Nanobody substitutions at the surface of a Paenibacillaceae RNA polymerase

The starting design is a 113-residue nanobody that rests all three of its CDR loops against a largely helical surface of a Paenibacillaceae DNA-directed RNA polymerase, of which the sequence here may be a single domain. All structures, and every gain, loss or tie described, are computed rather than measured. Numbering is sequential along each chain, without an antibody scheme.

Target: MRDVMELIQLAQKGDHEAEIELINRYEPLINKYARYNGIINEDCKQQMVLEFIMAIRRFDLSRYNYKKEEGFKKQPSID

Starting nanobody: QVQLQESGGGLVQPGGSLRLSCAASGTTYRLYLIGWYRQAPGKERELVASINFFGSTFYAESVEGRFTISRDNVKNTLYLQMNSLKPEDTAMYYCRDIIFDSWGQGTQVTVSS

Predicted complex (target, then binder):
């Protein structure tokens, strides 16, 4: 399994395999927030997937220049 | 439940063009990652192109430069513009919601003289 930080960086660049792997890896969390009365609502799950990826895209934007190095790496935003 | 319906397949000559459409219905939300797959006789189904909600695209090497994927988020419709078609592009083409693993029924593309 690839490191989650590597997957986040790839997903921010628009890598579809990384997006798929992140969504699959975090499916239990996505399902938790898509459940209503013990049943997964598919429309809600679709919305939670979108919100999850939006959170991924924001993960490094506000702290991108301070946390990464390359040494202090600055990765391009995919937005 | 999302439902996917492909259209636009047909018979074309080598060098010709076709435009495939995939209409998504049965939902009020927008699909995150959708794509086109194809399966030629006797071969495995393969990813041709995909596009995410933000417009980032992927193309299989065999079609890059000739095919263009696009989407209309207002209509929930996916398109595949296929130019410079070759006999090896002959296949059944499927639309797929990649995240939820939902497939359309497919549309046949045949490239032959």

In CDR1, Thr27 and Tyr29 meet the target's Asp43, while Tyr32 hydrogen bonds to target Glu19 and lies against Leu50 and Ile53. CDR2 gathers polar groups around target His16 and sets phenylalanines against Leu50 and Arg57. In CDR3, Ile98, Ile99 and Phe100 cover the target's Ile20, Ile23, Lys45, Gln46 and Val49. Each trial modifies the current lead, initially this design, and is compared with it.

The first trial combines Thr27Ala with Phe100Tyr, and predicted binding is far weaker. No reliable pose emerges. Alanine lacks the hydroxyl with which Thr27 can bond to target Asp43, and tyrosine adds one to a ring that lay against target Lys45, Gln46 and Val49. Either could be responsible.

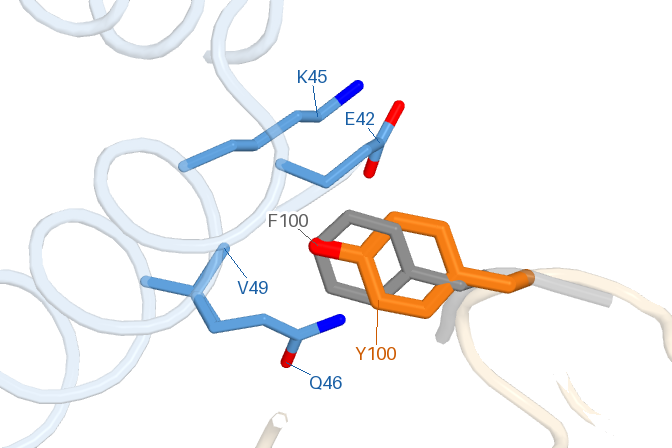
Phe100Tyr beside target Glu42, Lys45, Gln46 and Val49, with the old side chain gray, the new one orange and target residues blue. These views use one predicted model apiece and draw its polar contacts as dashes; the discussion ignores those that don't recur across predictions.

With Phe54Ser and Ser56Arg, the design ranks far lower and cannot be placed with confidence. Serine gives up the ring that leaned on target Arg57. Arginine may be too long for a position where Ser56 hydrogen bonded closely to target Gly14 and His16.

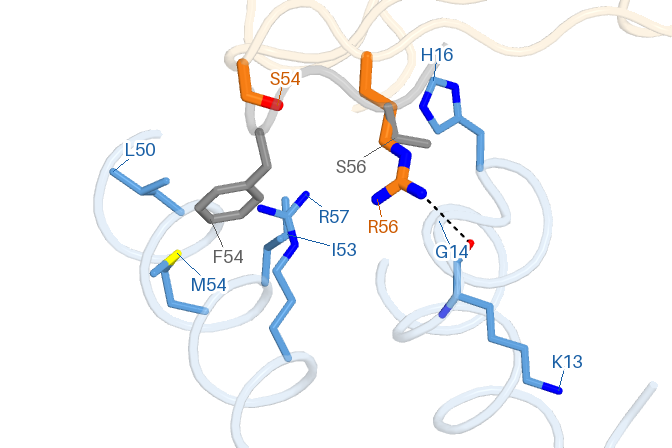
Phe54Ser and Ser56Arg with target Gly14, His16, Leu50 and Arg57.

Arg30Met with Ile99Tyr makes the modelled interface deteriorate sharply, leaving no dependable pose. Arg30 had no steady contact, whereas Ile99 sat against target Ile23 and Val49. Crowding of that aliphatic patch by tyrosine is a plausible, though unisolated, cause.

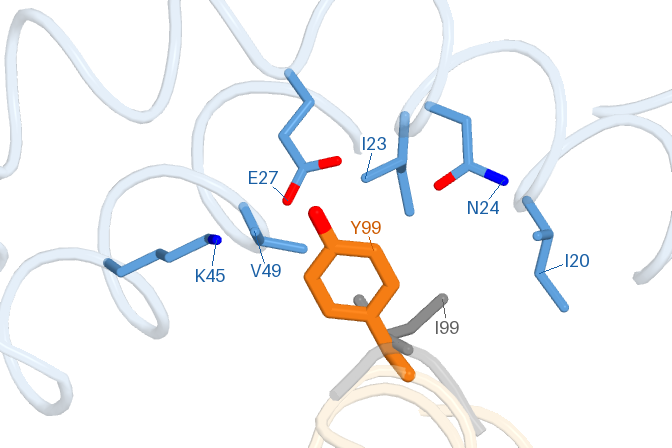
Ile99Tyr among target Ile20, Ile23, Lys45 and Val49.

Tyr29Asn and Phe100Arg together give much weaker predicted binding, again without a trustworthy pose. The pair removes the ring lying on target Asp43 and Gln46 and the one covering Val49. It also puts a positive charge near target Lys45, which may be unfavorable.

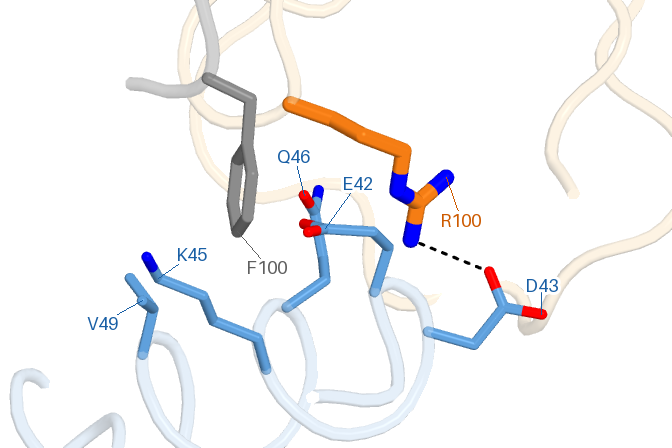
Phe100Arg near target Glu42, Asp43, Lys45, Gln46 and Val49.

The pairing of Thr27Pro and Tyr29Leu ranks lower. Neither new side chain can hydrogen bond, and the two only graze their former partners, target Asp43 and Gln46. The binder's Thr28 now meets Asp43 and its Arg30 bonds to target Gln47, but Phe100 leaves target Val49, and the exchange appears not to pay.

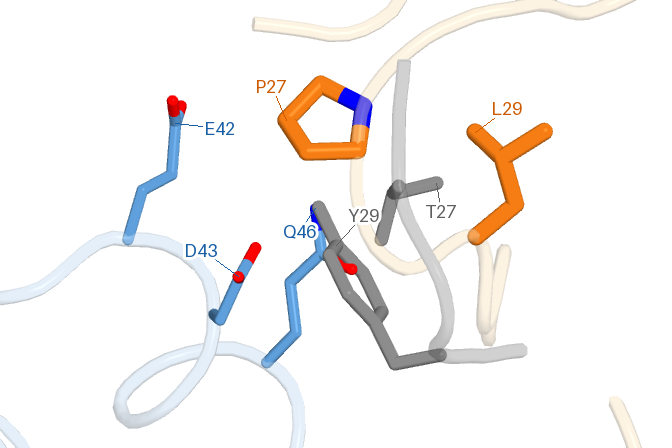
Thr27Pro and Tyr29Leu opposite target Glu42, Asp43 and Gln46.

Under Ser56Gln and Ile98Val, the modelled interface deteriorates severely and the nanobody's placement becomes uncertain. Glutamine, like arginine before it, lengthens the small residue that bonded to target Gly14 and His16. Valine takes a carbon from the side chain covering target Ile20, so the cost could lie at either site.

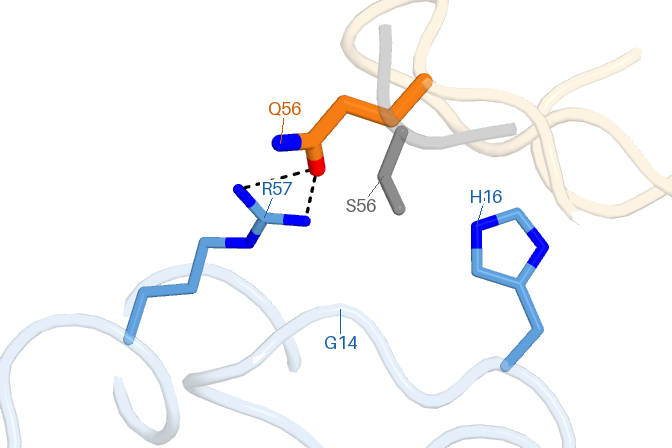
Ser56Gln beside target Gly14, His16 and Arg57.

When Leu31Pro accompanies Phe100Leu, the modelled interface improves. Residue 31 only brushes target Gln46 in either form. Leu100 keeps Gln46 but lies against target Glu42 in place of Lys45 and Val49. The binder's Gln1 and the backbone of Val2 also reach Glu42, and Tyr32 gains target Ile23. A smaller residue at 100 may allow closer seating, or proline may stiffen CDR1. Both substitutions are carried forward in the current lead.

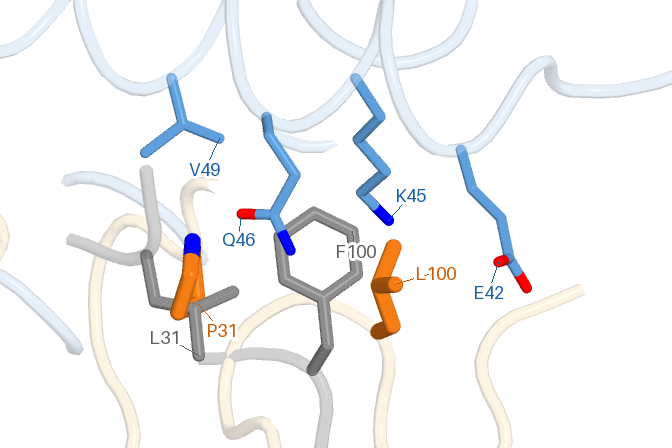
Phe100Leu and Leu31Pro with target Glu42, Lys45, Gln46 and Val49.

Pro31Phe with Phe54Ser ranks far lower, and no credible pose is found. Phenylalanine brings bulk to a position that had little contact. Serine removes a ring that, in the current lead, spans target Leu50, Met54 and Arg57. Both designs with serine at 54 lose their pose, which suggests that this hydrophobic cover matters, although each carries a second substitution.

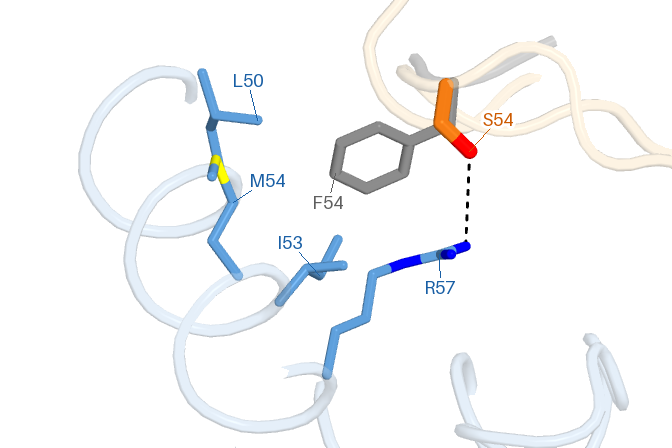
Phe54Ser facing target Leu50, Ile53, Met54 and Arg57.

For Tyr32Glu and Asn52Tyr, predicted binding is far weaker and the complex has no settled arrangement. Both original residues hydrogen bonded to target Glu19, and Tyr32 also lay across Ile23, Val49, Leu50 and Ile53. Glutamate would bring a negative charge close to Glu19 and onto a nonpolar surface, while tyrosine may not fit where asparagine did.

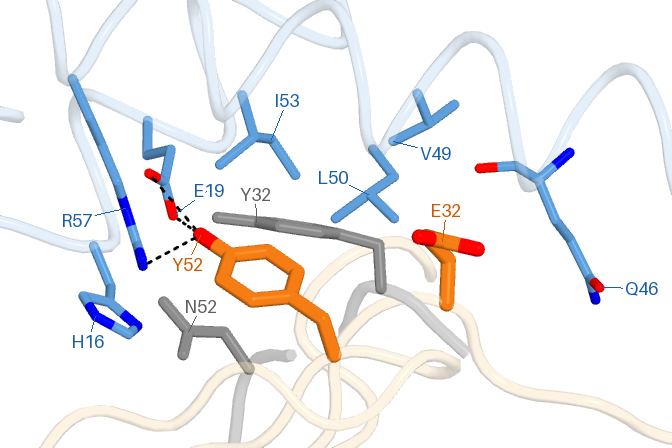
Tyr32Glu and Asn52Tyr near target His16, Glu19, Val49, Leu50 and Ile53.

Combining Asn52Gln with Ile99Arg ranks much lower, with no convincing pose. The extra carbon of glutamine may misalign the amide that bonded to target Glu19. Arginine replaces a compact hydrocarbon lying on target Ile23, Lys45, Gln46 and Val49 with a long cation, which could both crowd the site and repel the lysine.

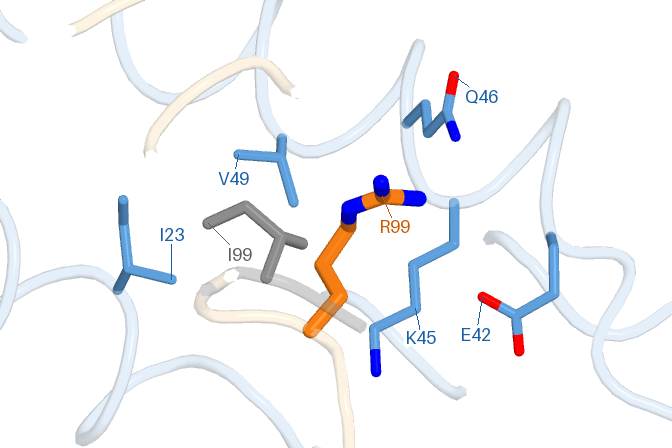
Ile99Arg among target Ile23, Glu42, Lys45, Gln46 and Val49.

With Tyr32Asn and Ile51Leu, the modelled interface deteriorates. Asn32 still touches target Val49, Leu50 and Ile53 and hydrogen bonds to Gln46, but it no longer reaches Glu19 or Ile23. Residue 51 scarcely meets target His16 before or after. The binder's Leu33 trades target Ile20 for Glu19, and Phe58 gains target Asp15 and Glu17, while Asn52 loses its bond to Glu19 and Ser56 its backbone bond to His16. The pattern suggests that the long tyrosine helps hold the neighboring contacts in register.

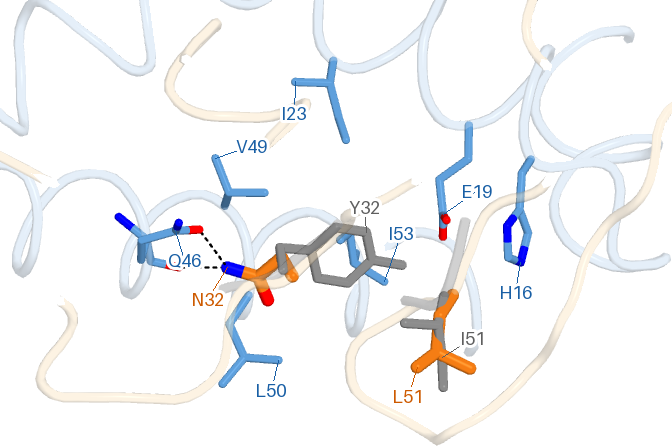
Tyr32Asn and Ile51Leu with target His16, Glu19, Ile23, Gln46 and Leu50.

Ser56Gly and Phe58Lys leave predicted binding much weaker. Ser56 made hydrogen bonds to the backbone of target Gly14 and to His16, whereas glycine retains only a glancing contact with the histidine. Lys58 lies against His16 as the phenylalanine did. Further off, Asn52 releases target Glu19 and Leu100 releases Gln46. The lost serine bonds are the most visible explanation, though the lysine may contribute.

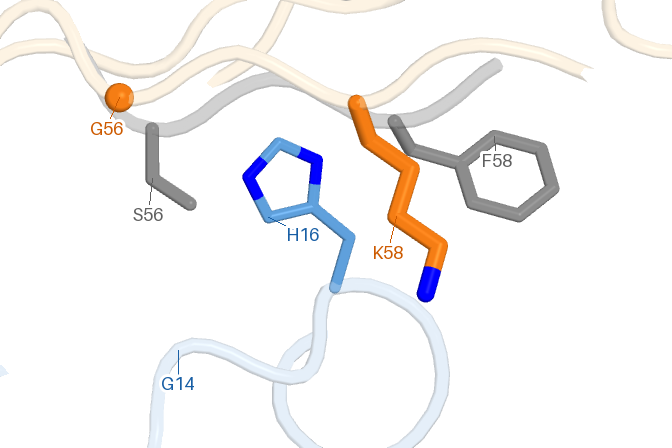
Ser56Gly and Phe58Lys beside target Gly14 and His16.

The design carrying Phe58Asn and Ile99Val ranks higher. Asn58 keeps the contact with target His16 and adds hydrogen bonds to the backbone of Gly14 and His16, which a phenyl ring cannot make. A short amide seems well suited to this exposed stretch of main chain. Val99 gives up target Ile23 but stays on Lys45, Gln46 and Val49. The new bonds are a likely source of the gain, but the two effects are not separated, and both substitutions enter the current lead.

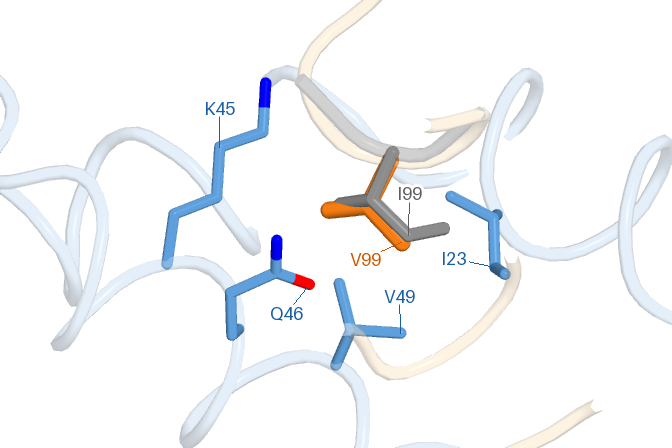
Ile99Val against target Ile23, Lys45, Gln46 and Val49.

Predicted binding is weaker with Phe53Ile and Phe54Tyr. Ile53 of the binder hardly reaches target Leu50, on which the phenylalanine rested. Tyr54 keeps target Arg57 but loses Leu50 and Met54, and Tyr32 slips from target Ile23. Both CDR2 rings have thus withdrawn from Leu50, which probably leaves this nonpolar patch poorly covered.

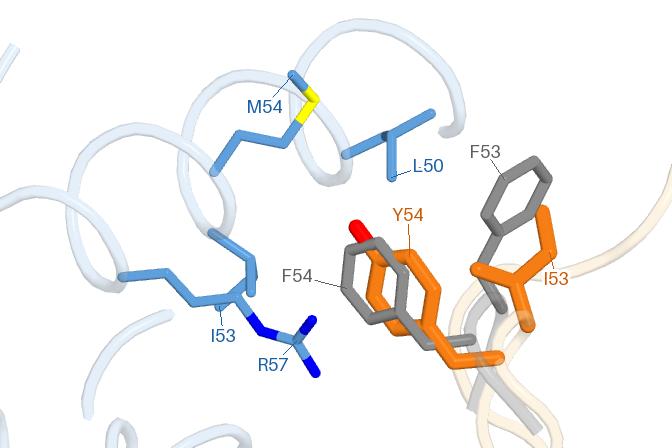
Phe53Ile and Phe54Tyr facing target Leu50, Ile53, Met54 and Arg57.

Tyr29Ser with Phe54Tyr ranks about level with the current lead, which is retained. Tyr29 by now only skims target Gln46, whereas Ser29 lies against Asp43 and Gln46 and bonds to Asp43 through both backbone and side chain. The binder's Thr28 bonds to Asp43 as well. Tyr54 again holds only target Arg57. Gains and losses may cancel, or both may be small. Since tyrosine at 54 is tolerated here, Phe53Ile becomes the likelier cause of the preceding decline.

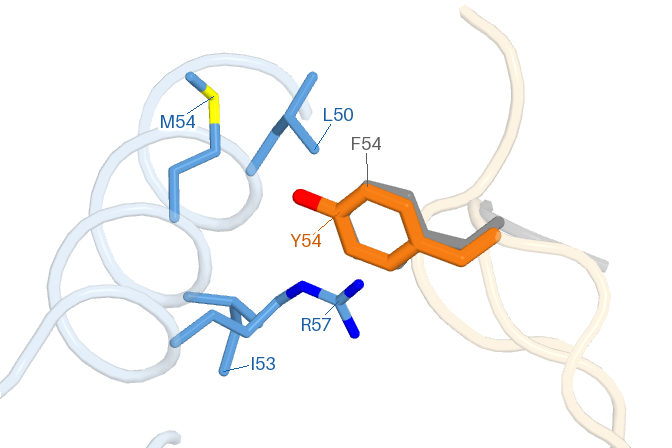
Phe54Tyr with target Leu50, Ile53, Met54 and Arg57.

Tyr29Ser and Arg30Ile leave predicted binding essentially unchanged, and neither is adopted. Ser29 makes the same contacts with target Asp43 and Gln46, and Thr27 regains its bond to Asp43. Residue 30 remains at the fringe of Gln46, while Phe54 loses target Met54. The contacts do not make clear why the added bonds bring no benefit, though an exposed aspartate may be served equally well by water.

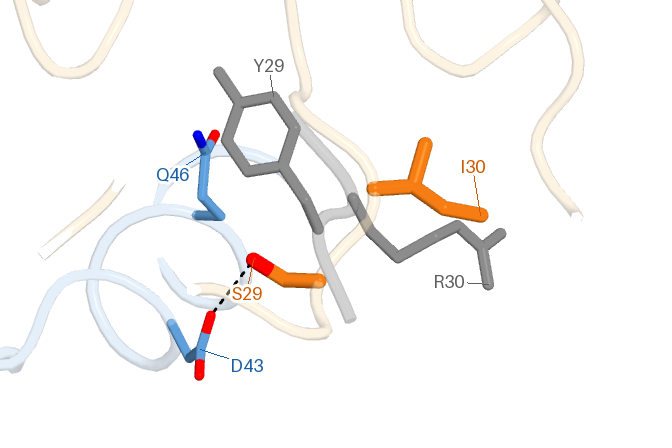
Tyr29Ser and Arg30Ile opposite target Asp43 and Gln46.

The best design overall carries Leu31Pro, Phe58Asn, Ile99Val and Phe100Leu. It ranks far higher than the starting nanobody, and its interface is predicted with confidence.

Final nanobody: QVQLQESGGGLVQPGGSLRLSCAASGTTYRPYLIGWYRQAPGKERELVASINFFGSTNYAESVEGRFTISRDNVKNTLYLQMNSLKPEDTAMYYCRDIVLDSWGQGTQVTVSS

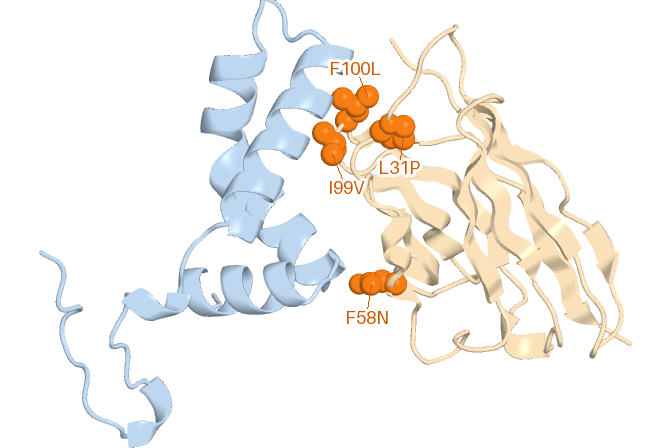
The whole final complex, with the target pale blue, the binder pale orange and the side chains that differ from the start as orange spheres.

The predictions favor a binder that covers the target's nonpolar helical surface and meets its edges with short polar groups. Tyr32 is central, bonding to target Glu19 while lying across Ile23, Val49, Leu50 and Ile53. Aromatic rings at binder positions 53 and 54 cover target Leu50, Met54 and Arg57, and Leu33 and Ile98 cover target Ile20. Around target Gly14 and His16, the preferred binder residues are small hydrogen bonders, Ser50, Ser56 and Asn58, with Asn52 alongside. At 99 and 100, modest aliphatic side chains suit target Glu42, Lys45, Gln46 and Val49, supported by bonds from the binder's Asp97 to Gln46 and from its Val2 backbone to Glu42.

Because every substitution is tested in a pair, the cautions are inferences. The models argue against tyrosine or arginine at 99 and 100, longer side chains at 52 and 56, glycine at 56, and loss of the ring at 32, 53 or 54. Extra hydrogen bonds to target Asp43 bring no evident predicted gain.